The target is a DUF3168 domain-containing protein from Kurthia.

Target sequence: MVSFLALHTAVYQRLVNDAAVKALVYKDTKFKGVYDAVPNDAPFPYIVIGEPSESDFDVKLKETVETSLTIHTWSNKTGKTESYKLLQAVSDALTAFLIVTNYEVDYVKKVRISVFDDIDGVLRHGVLTFEYTLTKI

Starting binder sequence: QSAANAFTLDFNNPPAFEVFLEVMELKLKNKDEGGLDAKDRKKLEELLERLERMLRQEDNFDEEDFQRFIDFFRQ

Computed backbone of the complex, before any changes:
Amino acid sequence: MVSFLALHTAVYQRLVNDAAVKALVYKDTKFKGVYDAVPNDAPFPYIVIGEPSESDFDVKLKETVETSLTIHTWSNKTGKTESYKLLQAVSDALTAFLIVTNYEVDYVKKVRISVFDDIDGVLRHGVLTFEYTLTKI
Amino acid sequence: QSAANAFTLDFNNPPAFEVFLEVMELKLKNKDEGGLDAKDRKKLEELLERLERMLRQEDNFDEEDFQRFIDFFRQ
């Protein structure tokens, strides 16, 4: 879907340029901390943008698409403070209005937040799912 | 996933998500400042009660997940 690329680009640019996100994940120009393909040597913490998925809902009359996008946060620090800072920063950055090329974007309608503790206790994994409604211009 | 799920919260109501963000902001303040003053502690308690009420209105509310969120919040 063309909407997948436009949404992914907007989300990537919002996250990689957000001051609060950068404060948590940015290391240098090689390791900006926001990835769609994680480098083998990426330092923690970092954020991964999942592939967008189209909702089962097709709105037939105005070329409106409901799209879900999943954001992953990864932390290897003891305790949960870093993970929740990541969740806060991502949430703040993505609740603001997005500019998606060739689409009108409704305000984020639904958010799901899950936190997983690694059984080994080494990694903390956050998952945020955002639902957007995009209407083609 | 190999990790145990600590909690899952669904926000089908944007105001509930905004309250969640306010709660998390106070958690960060508590951590950064070594505690909350009486005003902020009262605000936090009110926000948590409000968040719980709002989430209980959701069809998918899960008491155990909300308690796990509270436990996560307090760490």
């Amino acid at each position: 879907m063309v909407s997948f690329l436009a949404l992914h680009t907007a989300v990537y640019q919002r996250l990689v340029n957000d001051a609060a996100v950068k404060a948590l994940v940015y290391k240098d120009t090689k390791f900006k901390g926001v990835y769609d393909a994680v480098p083998n040597d990426a330092p923690f913490p970092y954020i991964v943008i999942g592939e967008p998925s189209e909702s089962d809902f097709d709105v037939k009359l105005k070329e409106t698409v409901e799209t879900s996008l999943t954001i992953h946060t990864w932390s290897n620090k003891t305790g949960k403070t870093e993970s929740y800072k990541l969740l806060q920063a991502v949430s703040d950055a993505l609740t603001a209005f997005l500019i998606v090329t060739n689409y009108e974007v409704d305000y984020v309608k639904k958010v799901r937040i899950s936190v997983f503790d690694d059984i080994d206790g080494v990694l903390r994994h956050g998952v945020l799912t955002f639902e957007y409604t995009l209407t083609k211009i | 996933q190999s990790a145990a799920n600590a909690f899952t919260l669904d926000f089908n109501n944007p105001p509930a998500f905004e309250v969640f963000l306010e709660v998390m902001e106070l958690k960060l303040k508590n951590k950064d400042e070594g505690g909350l003053d009486a005003k902020d502690r009262k605000k936090l308690e009110e926000l948590l009660e409000r968040l719980e009420r709002m989430l209980r209105q959701e069809d998918n509310f899960d008491e155990e997940d909300f308690q796990r969120f509270i436990d996560f919040f307090r760490q």

All structures and binding changes described here are computed predictions, and none has been confirmed by measurement.

## Trial 1: K31H

Does the K31H variant retain less predicted affinity than its parent sequence, the starting binder? No, it retains about the same, and the edit is not kept. In the binder's first helix, lysine and histidine both rest against target T81, so this contact does not seem to need lysine.

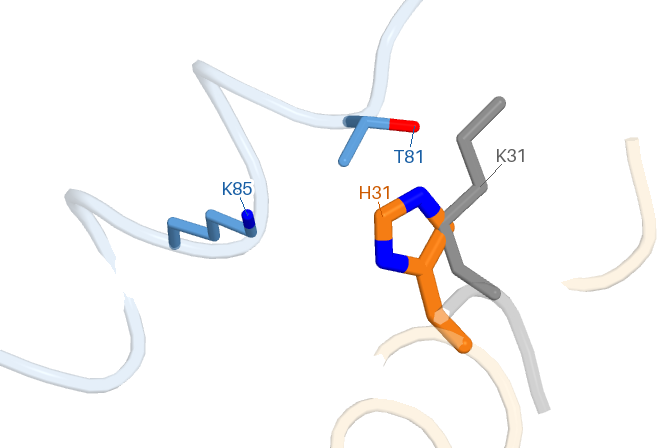
K31H is shown with the old side chain in gray, the new one in orange, and target T81 and K85 in blue. Here and below, any dashes link polar atoms that lie close in one sampled model; the description keeps to bonds found in a majority of the models.

## Trial 2: M24F

Is M24F predicted to outperform the parent sequence at binding? No, it underperforms and is dropped. Binder M24, in the first helix, lies against target Y84, while the variant cannot be placed reliably on the target. A rigid ring may fit poorly where flexible methionine can adapt.

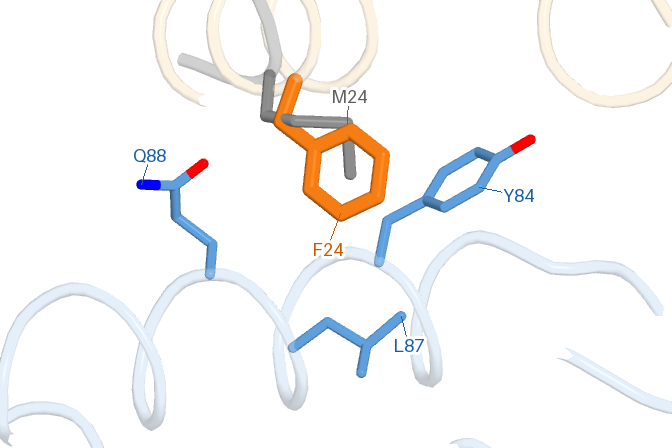
M24F is shown with target Y84, L87 and Q88.

## Trial 3: Q1W and P14I

What do Q1W and P14I together mean for binding? Predicted binding is reduced, so neither is kept. The binder's terminal Q1 has no lasting target contact, and its P14, in the first helix, only grazes target V108. The variant's placement is uncertain, and these sparse contacts do not explain the loss.

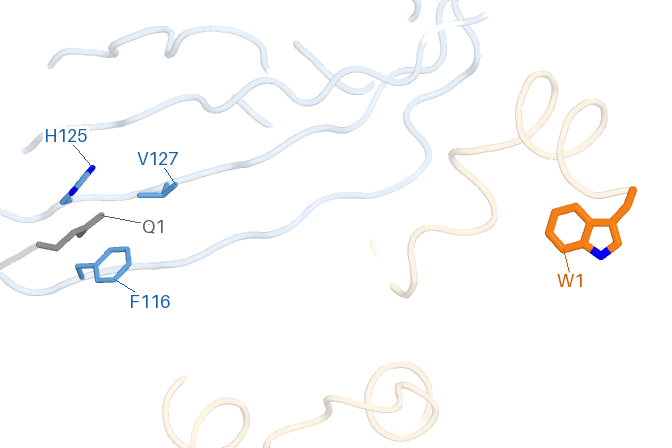
Q1W is overlaid on the parent's pose, with target F116, H125 and V127.

## Trial 4: A3P

Is A3P expected to help, hurt or make no difference? It is roughly neutral, and alanine stays. In the binder's strand, A3 sits against target F116, whereas proline just brushes target D117. The contact between position 3 and that target ring therefore appears dispensable.

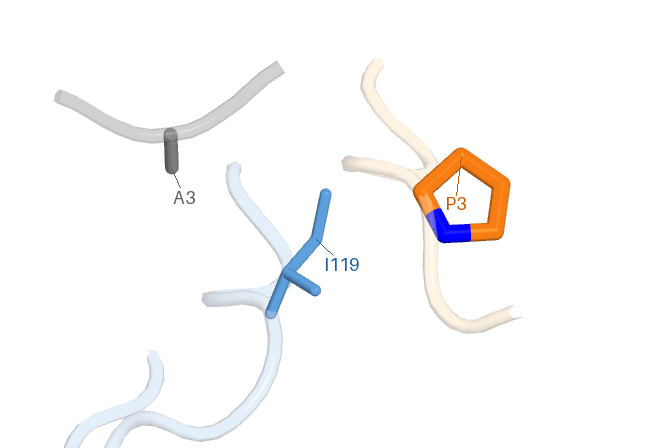
A3P is shown near target I119, with the old binder overlaid on the new pose.

## Trial 5: L9T and K27E

Does the variant with L9T and K27E have less predicted affinity than the parent sequence? Yes, it has less, and both edits are discarded. Binder L9, in the strand, forms a backbone hydrogen bond with target I113, and binder K27, in the first helix, leans on target Y84. No dependable pose emerges for the variant. Both replacements offer less nonpolar surface, so either could be responsible.

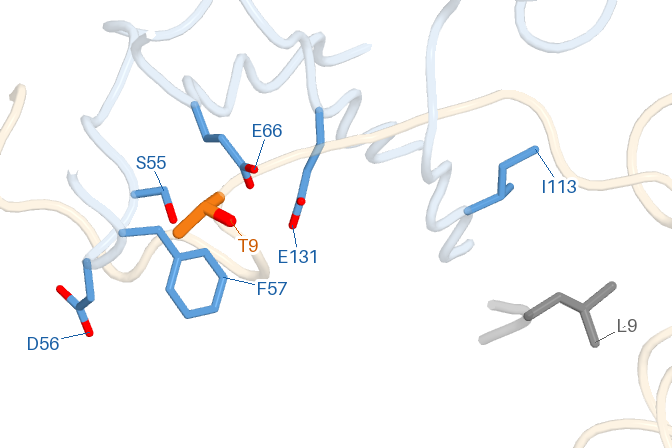
L9T is overlaid on the parent's pose, with target residues including F57, E66 and I113.

## Trial 6: L9S

Does L9S alone beat the parent sequence in predicted binding? No, it does worse, and leucine stays. Serine could in principle keep the backbone bond to target I113, yet the variant has no clear placement. Leucine's hydrophobic side chain may help hold the binder's strand in position for pairing.

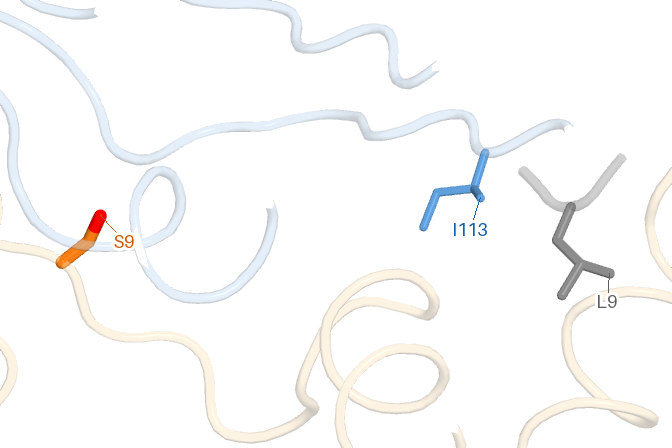
L9S is overlaid on the parent's pose beside target I113.

## Trial 7: F7M

How does F7M affect binding? It reduces predicted binding and is set aside. Binder F7, in the strand, both pairs with the backbone of target V115 and packs against that residue. With methionine the pose is uncertain, which suggests that hydrophobicity alone is insufficient and that the ring's shape matters.

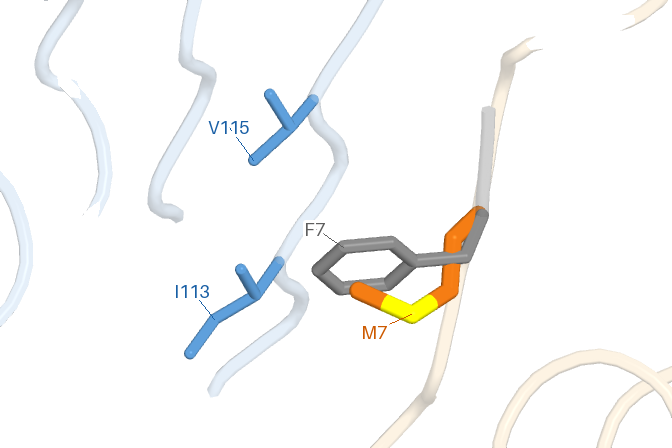
F7M is shown with target I113 and V115.

## Trial 8: A4E and F11Y

Do A4E and F11Y help, hurt or leave binding alone? They are predicted to hurt, and neither is kept. In the binder's strand, A4 lightly touches target D117, while F11 pairs with the backbone of target V111 and nestles against target V111 and I113. The variant cannot be positioned with confidence. Glutamate might repel the aspartate, or tyrosine's hydroxyl might suit the nonpolar patch poorly.

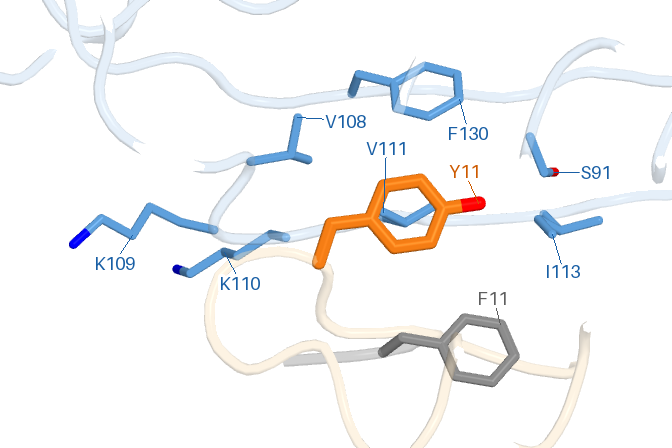
F11Y is overlaid on the parent's pose, with target residues including V108, V111 and I113.

## Trial 9: A3V

Does A3V leave less predicted affinity than the parent sequence has? No, it leaves about the same, and the parent sequence stands. Valine keeps alanine's contact with target F116, and binder S2 gains a backbone hydrogen bond with target I119, without evident benefit. As with proline, this strand position seems tolerant.

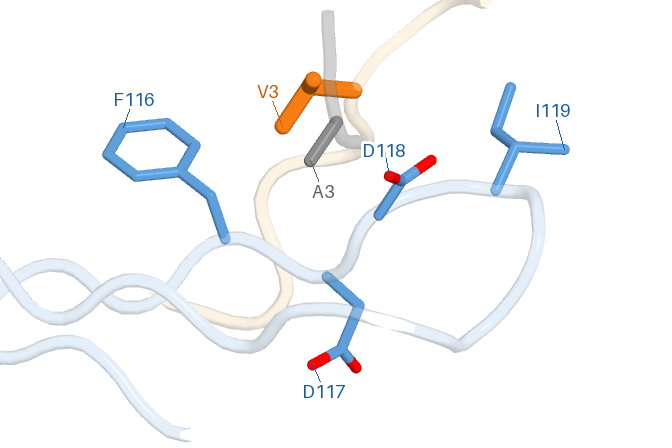
A3V is shown with target F116, D117, D118 and I119.

## Trial 10: F17K and F72L

Are F17K and F72L predicted to improve on the parent sequence? No, the pair underperforms and is dropped. Binder F17, in the first helix, covers target S91, T95 and V111, and binder F72, in the third, meets target K80, Y84 and V115. The variant's contacts cannot be assigned reliably. Burying a charge at 17 or losing the ring at 72 could each weaken the packing.

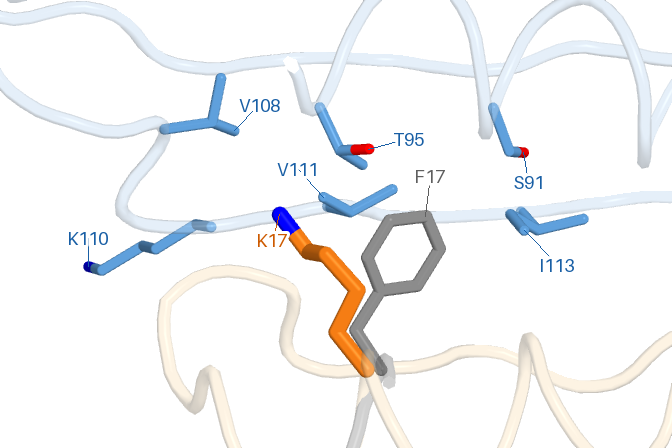
F17K is overlaid on the parent's pose, with target residues including S91, T95 and V111.

## Trial 11: L9Y and D10E

What follows from combining L9Y and D10E? Computed binding falls, so neither is carried forward. In the binder's strand, L9 pairs with target I113 and D10 forms a salt bridge with target R112, but the variant yields no trustworthy pose. Tyrosine may be too bulky, or the longer glutamate may misalign the salt bridge despite keeping its charge.

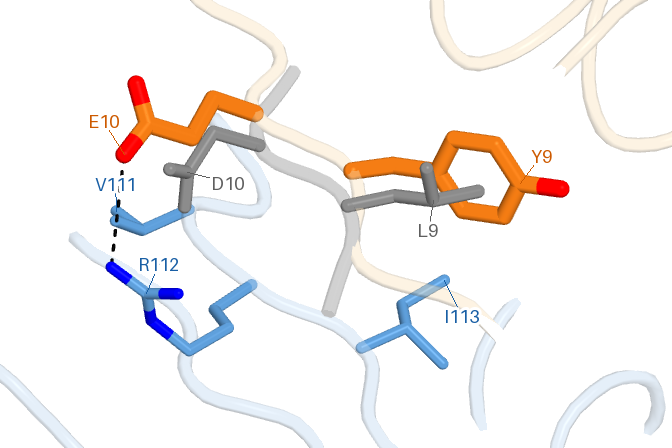
L9Y and D10E are shown with target V111, R112 and I113.

## Trial 12: Q1K and F11R

Are Q1K and F11R helpful, harmful or neutral? Together they harm predicted binding and are discarded. How the variant sits on the target is unresolved. Binder Q1 has no stable partner, whereas binder F11 lies on the hydrophobic target residues V111 and I113. A charge at 11 is thus the likelier cause, though it is not tested alone.

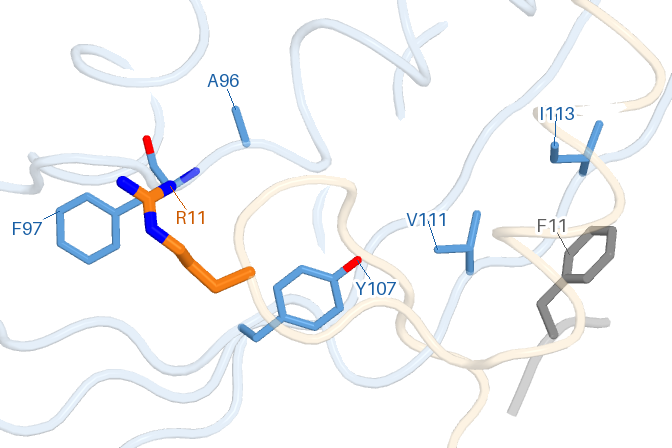
F11R is overlaid on the parent's pose, with target residues including Y107, V111 and I113.

## Trial 13: F17R and K31R

Do F17R and K31R lower predicted affinity relative to the parent sequence? Yes, they do, and neither is kept. These first-helix edits replace the ring lying on target S91, T95 and V111 and the lysine touching target T81, leaving no reliable pose. Both variants with a charge at binder position 17 fare worse, hinting at a nonpolar preference, although each carries a second edit.

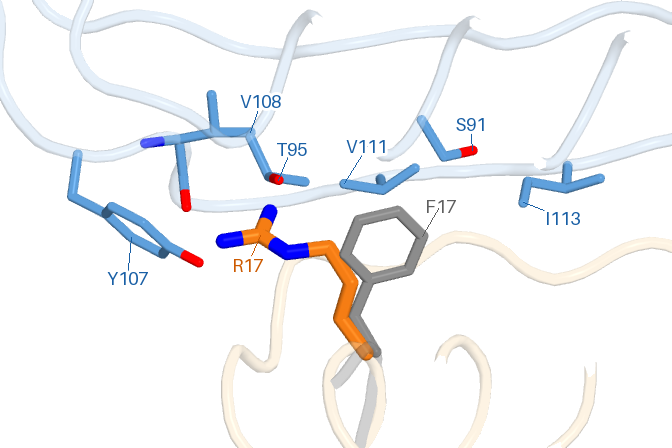
F17R is overlaid on the parent's pose, with target residues including S91, T95 and V111.

## Trial 14: F72Y

Does F72Y outperform the parent sequence in predicted binding? Yes, by a large margin, and the variant becomes the parent sequence. In the binder's third helix, tyrosine preserves the ring's packing against target K80, Y84 and V115. It adds contact with target D117, hydrogen bonds to target D117 and R124, and a backbone hydrogen bond to target K80.

A hydroxyl can both donate and accept hydrogen bonds, so the gain plausibly comes from reaching these charged side chains while keeping the ring's contacts. Elsewhere, binder N5 bonds to the backbone of target V115, binder N13 pairs with the backbone of target K109, and binder L21 meets target S91.

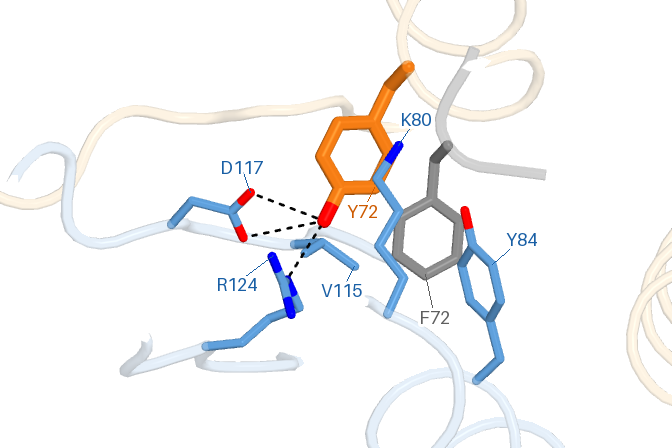
F72Y is shown with target K80, Y84, V115, D117 and R124.

## Trial 15: F7W and D10E

What happens when F7W and D10E are added to the parent sequence, which now carries Y72? Predicted binding drops sharply, and both are rejected. In the binder's strand, W7 keeps its backbone bond and packing with target V115 and also reaches target Y84 and I113. Binder E10 loses the salt bridge, only skimming target K110, V111 and R112.

The recently gained bonds from binder N5 and N13 disappear, as does the packing of binder A6 on target V115. The larger ring may shift the strand, the lost salt bridge may loosen it, or both.

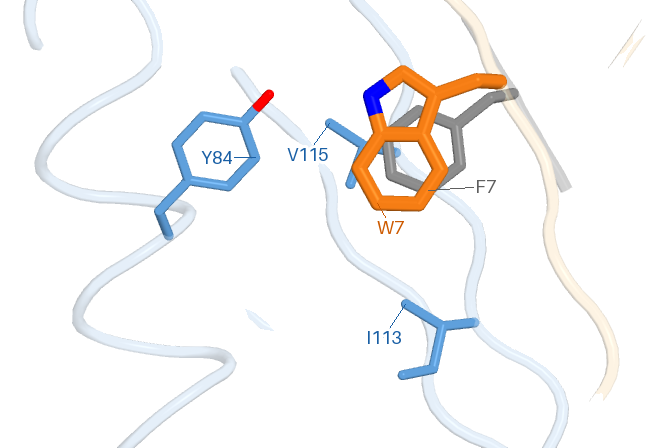
F7W is shown with target Y84, I113 and V115.

## Trial 16: L28I and K31L

Do L28I and K31L help, hurt or change nothing? They help predicted binding, and both are carried forward. In the binder's first helix, I28 keeps leucine's contacts with target Y84 and K85 and adds target Q88. Binder L31 still touches target T81 and now also meets target Y84.

Nearby, binder M24 gains contact with target Q88 and binder E25 makes a backbone hydrogen bond to it, while the bond between binder N13 and target K109 is lost. Closer nonpolar packing around target Y84 may explain the gain, but neither edit can be credited alone.

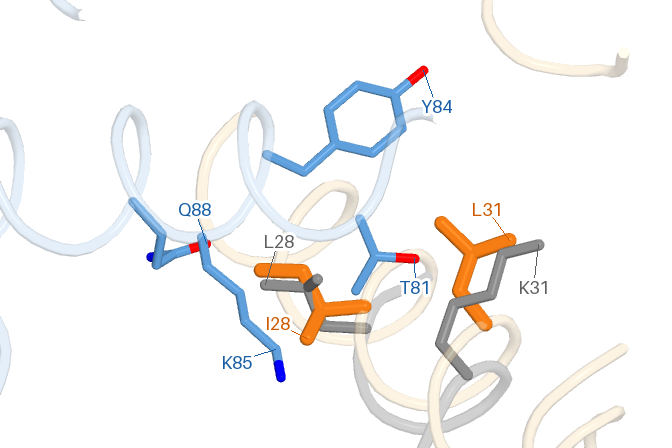
L28I and K31L are shown with target T81, Y84, K85 and Q88.

## What the predictions favor

The best design overall carries L28I, K31L and F72Y, and it is predicted to bind far better than the starting binder, with a confidently modelled interface.

Final binder sequence: QSAANAFTLDFNNPPAFEVFLEVMELKIKNLDEGGLDAKDRKKLEELLERLERMLRQEDNFDEEDFQRFIDYFRQ

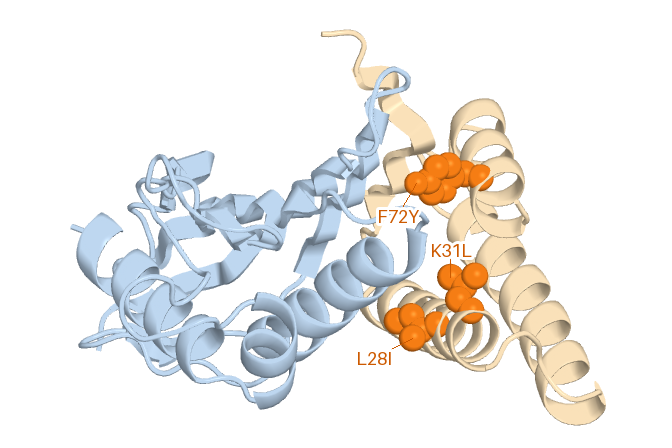
The final complex is shown with the target in pale blue, the binder in pale orange, and the side chains from L28I, K31L and F72Y as orange spheres.

The predictions favor a binder strand that pairs backbone to backbone with the target from V111 to D117. On that binder strand, they favor phenylalanine at 7 and 11, leucine at 9, and aspartate at 10 facing target R112, though the evidence for 10 and 11 comes only from paired edits. Binder position 3 accepts alanine, proline or valine about equally.

Against the target's helical surface, the favored binder side chains are mostly nonpolar: phenylalanine at 17, flexible methionine at 24, and isoleucine at 28 with leucine at 31 around target Y84. The clearest gain comes from tyrosine at binder position 72, which combines ring packing with hydrogen bonds to target D117 and R124.

The predictions argue against methionine at binder position 7, serine at 9 and phenylalanine at 24. Less certainly, because the edits come in pairs, they also discourage larger side chains at 7, 9 and 10, a hydroxyl at 11, a positive charge at 11 or 17, and loss of the ring at 72.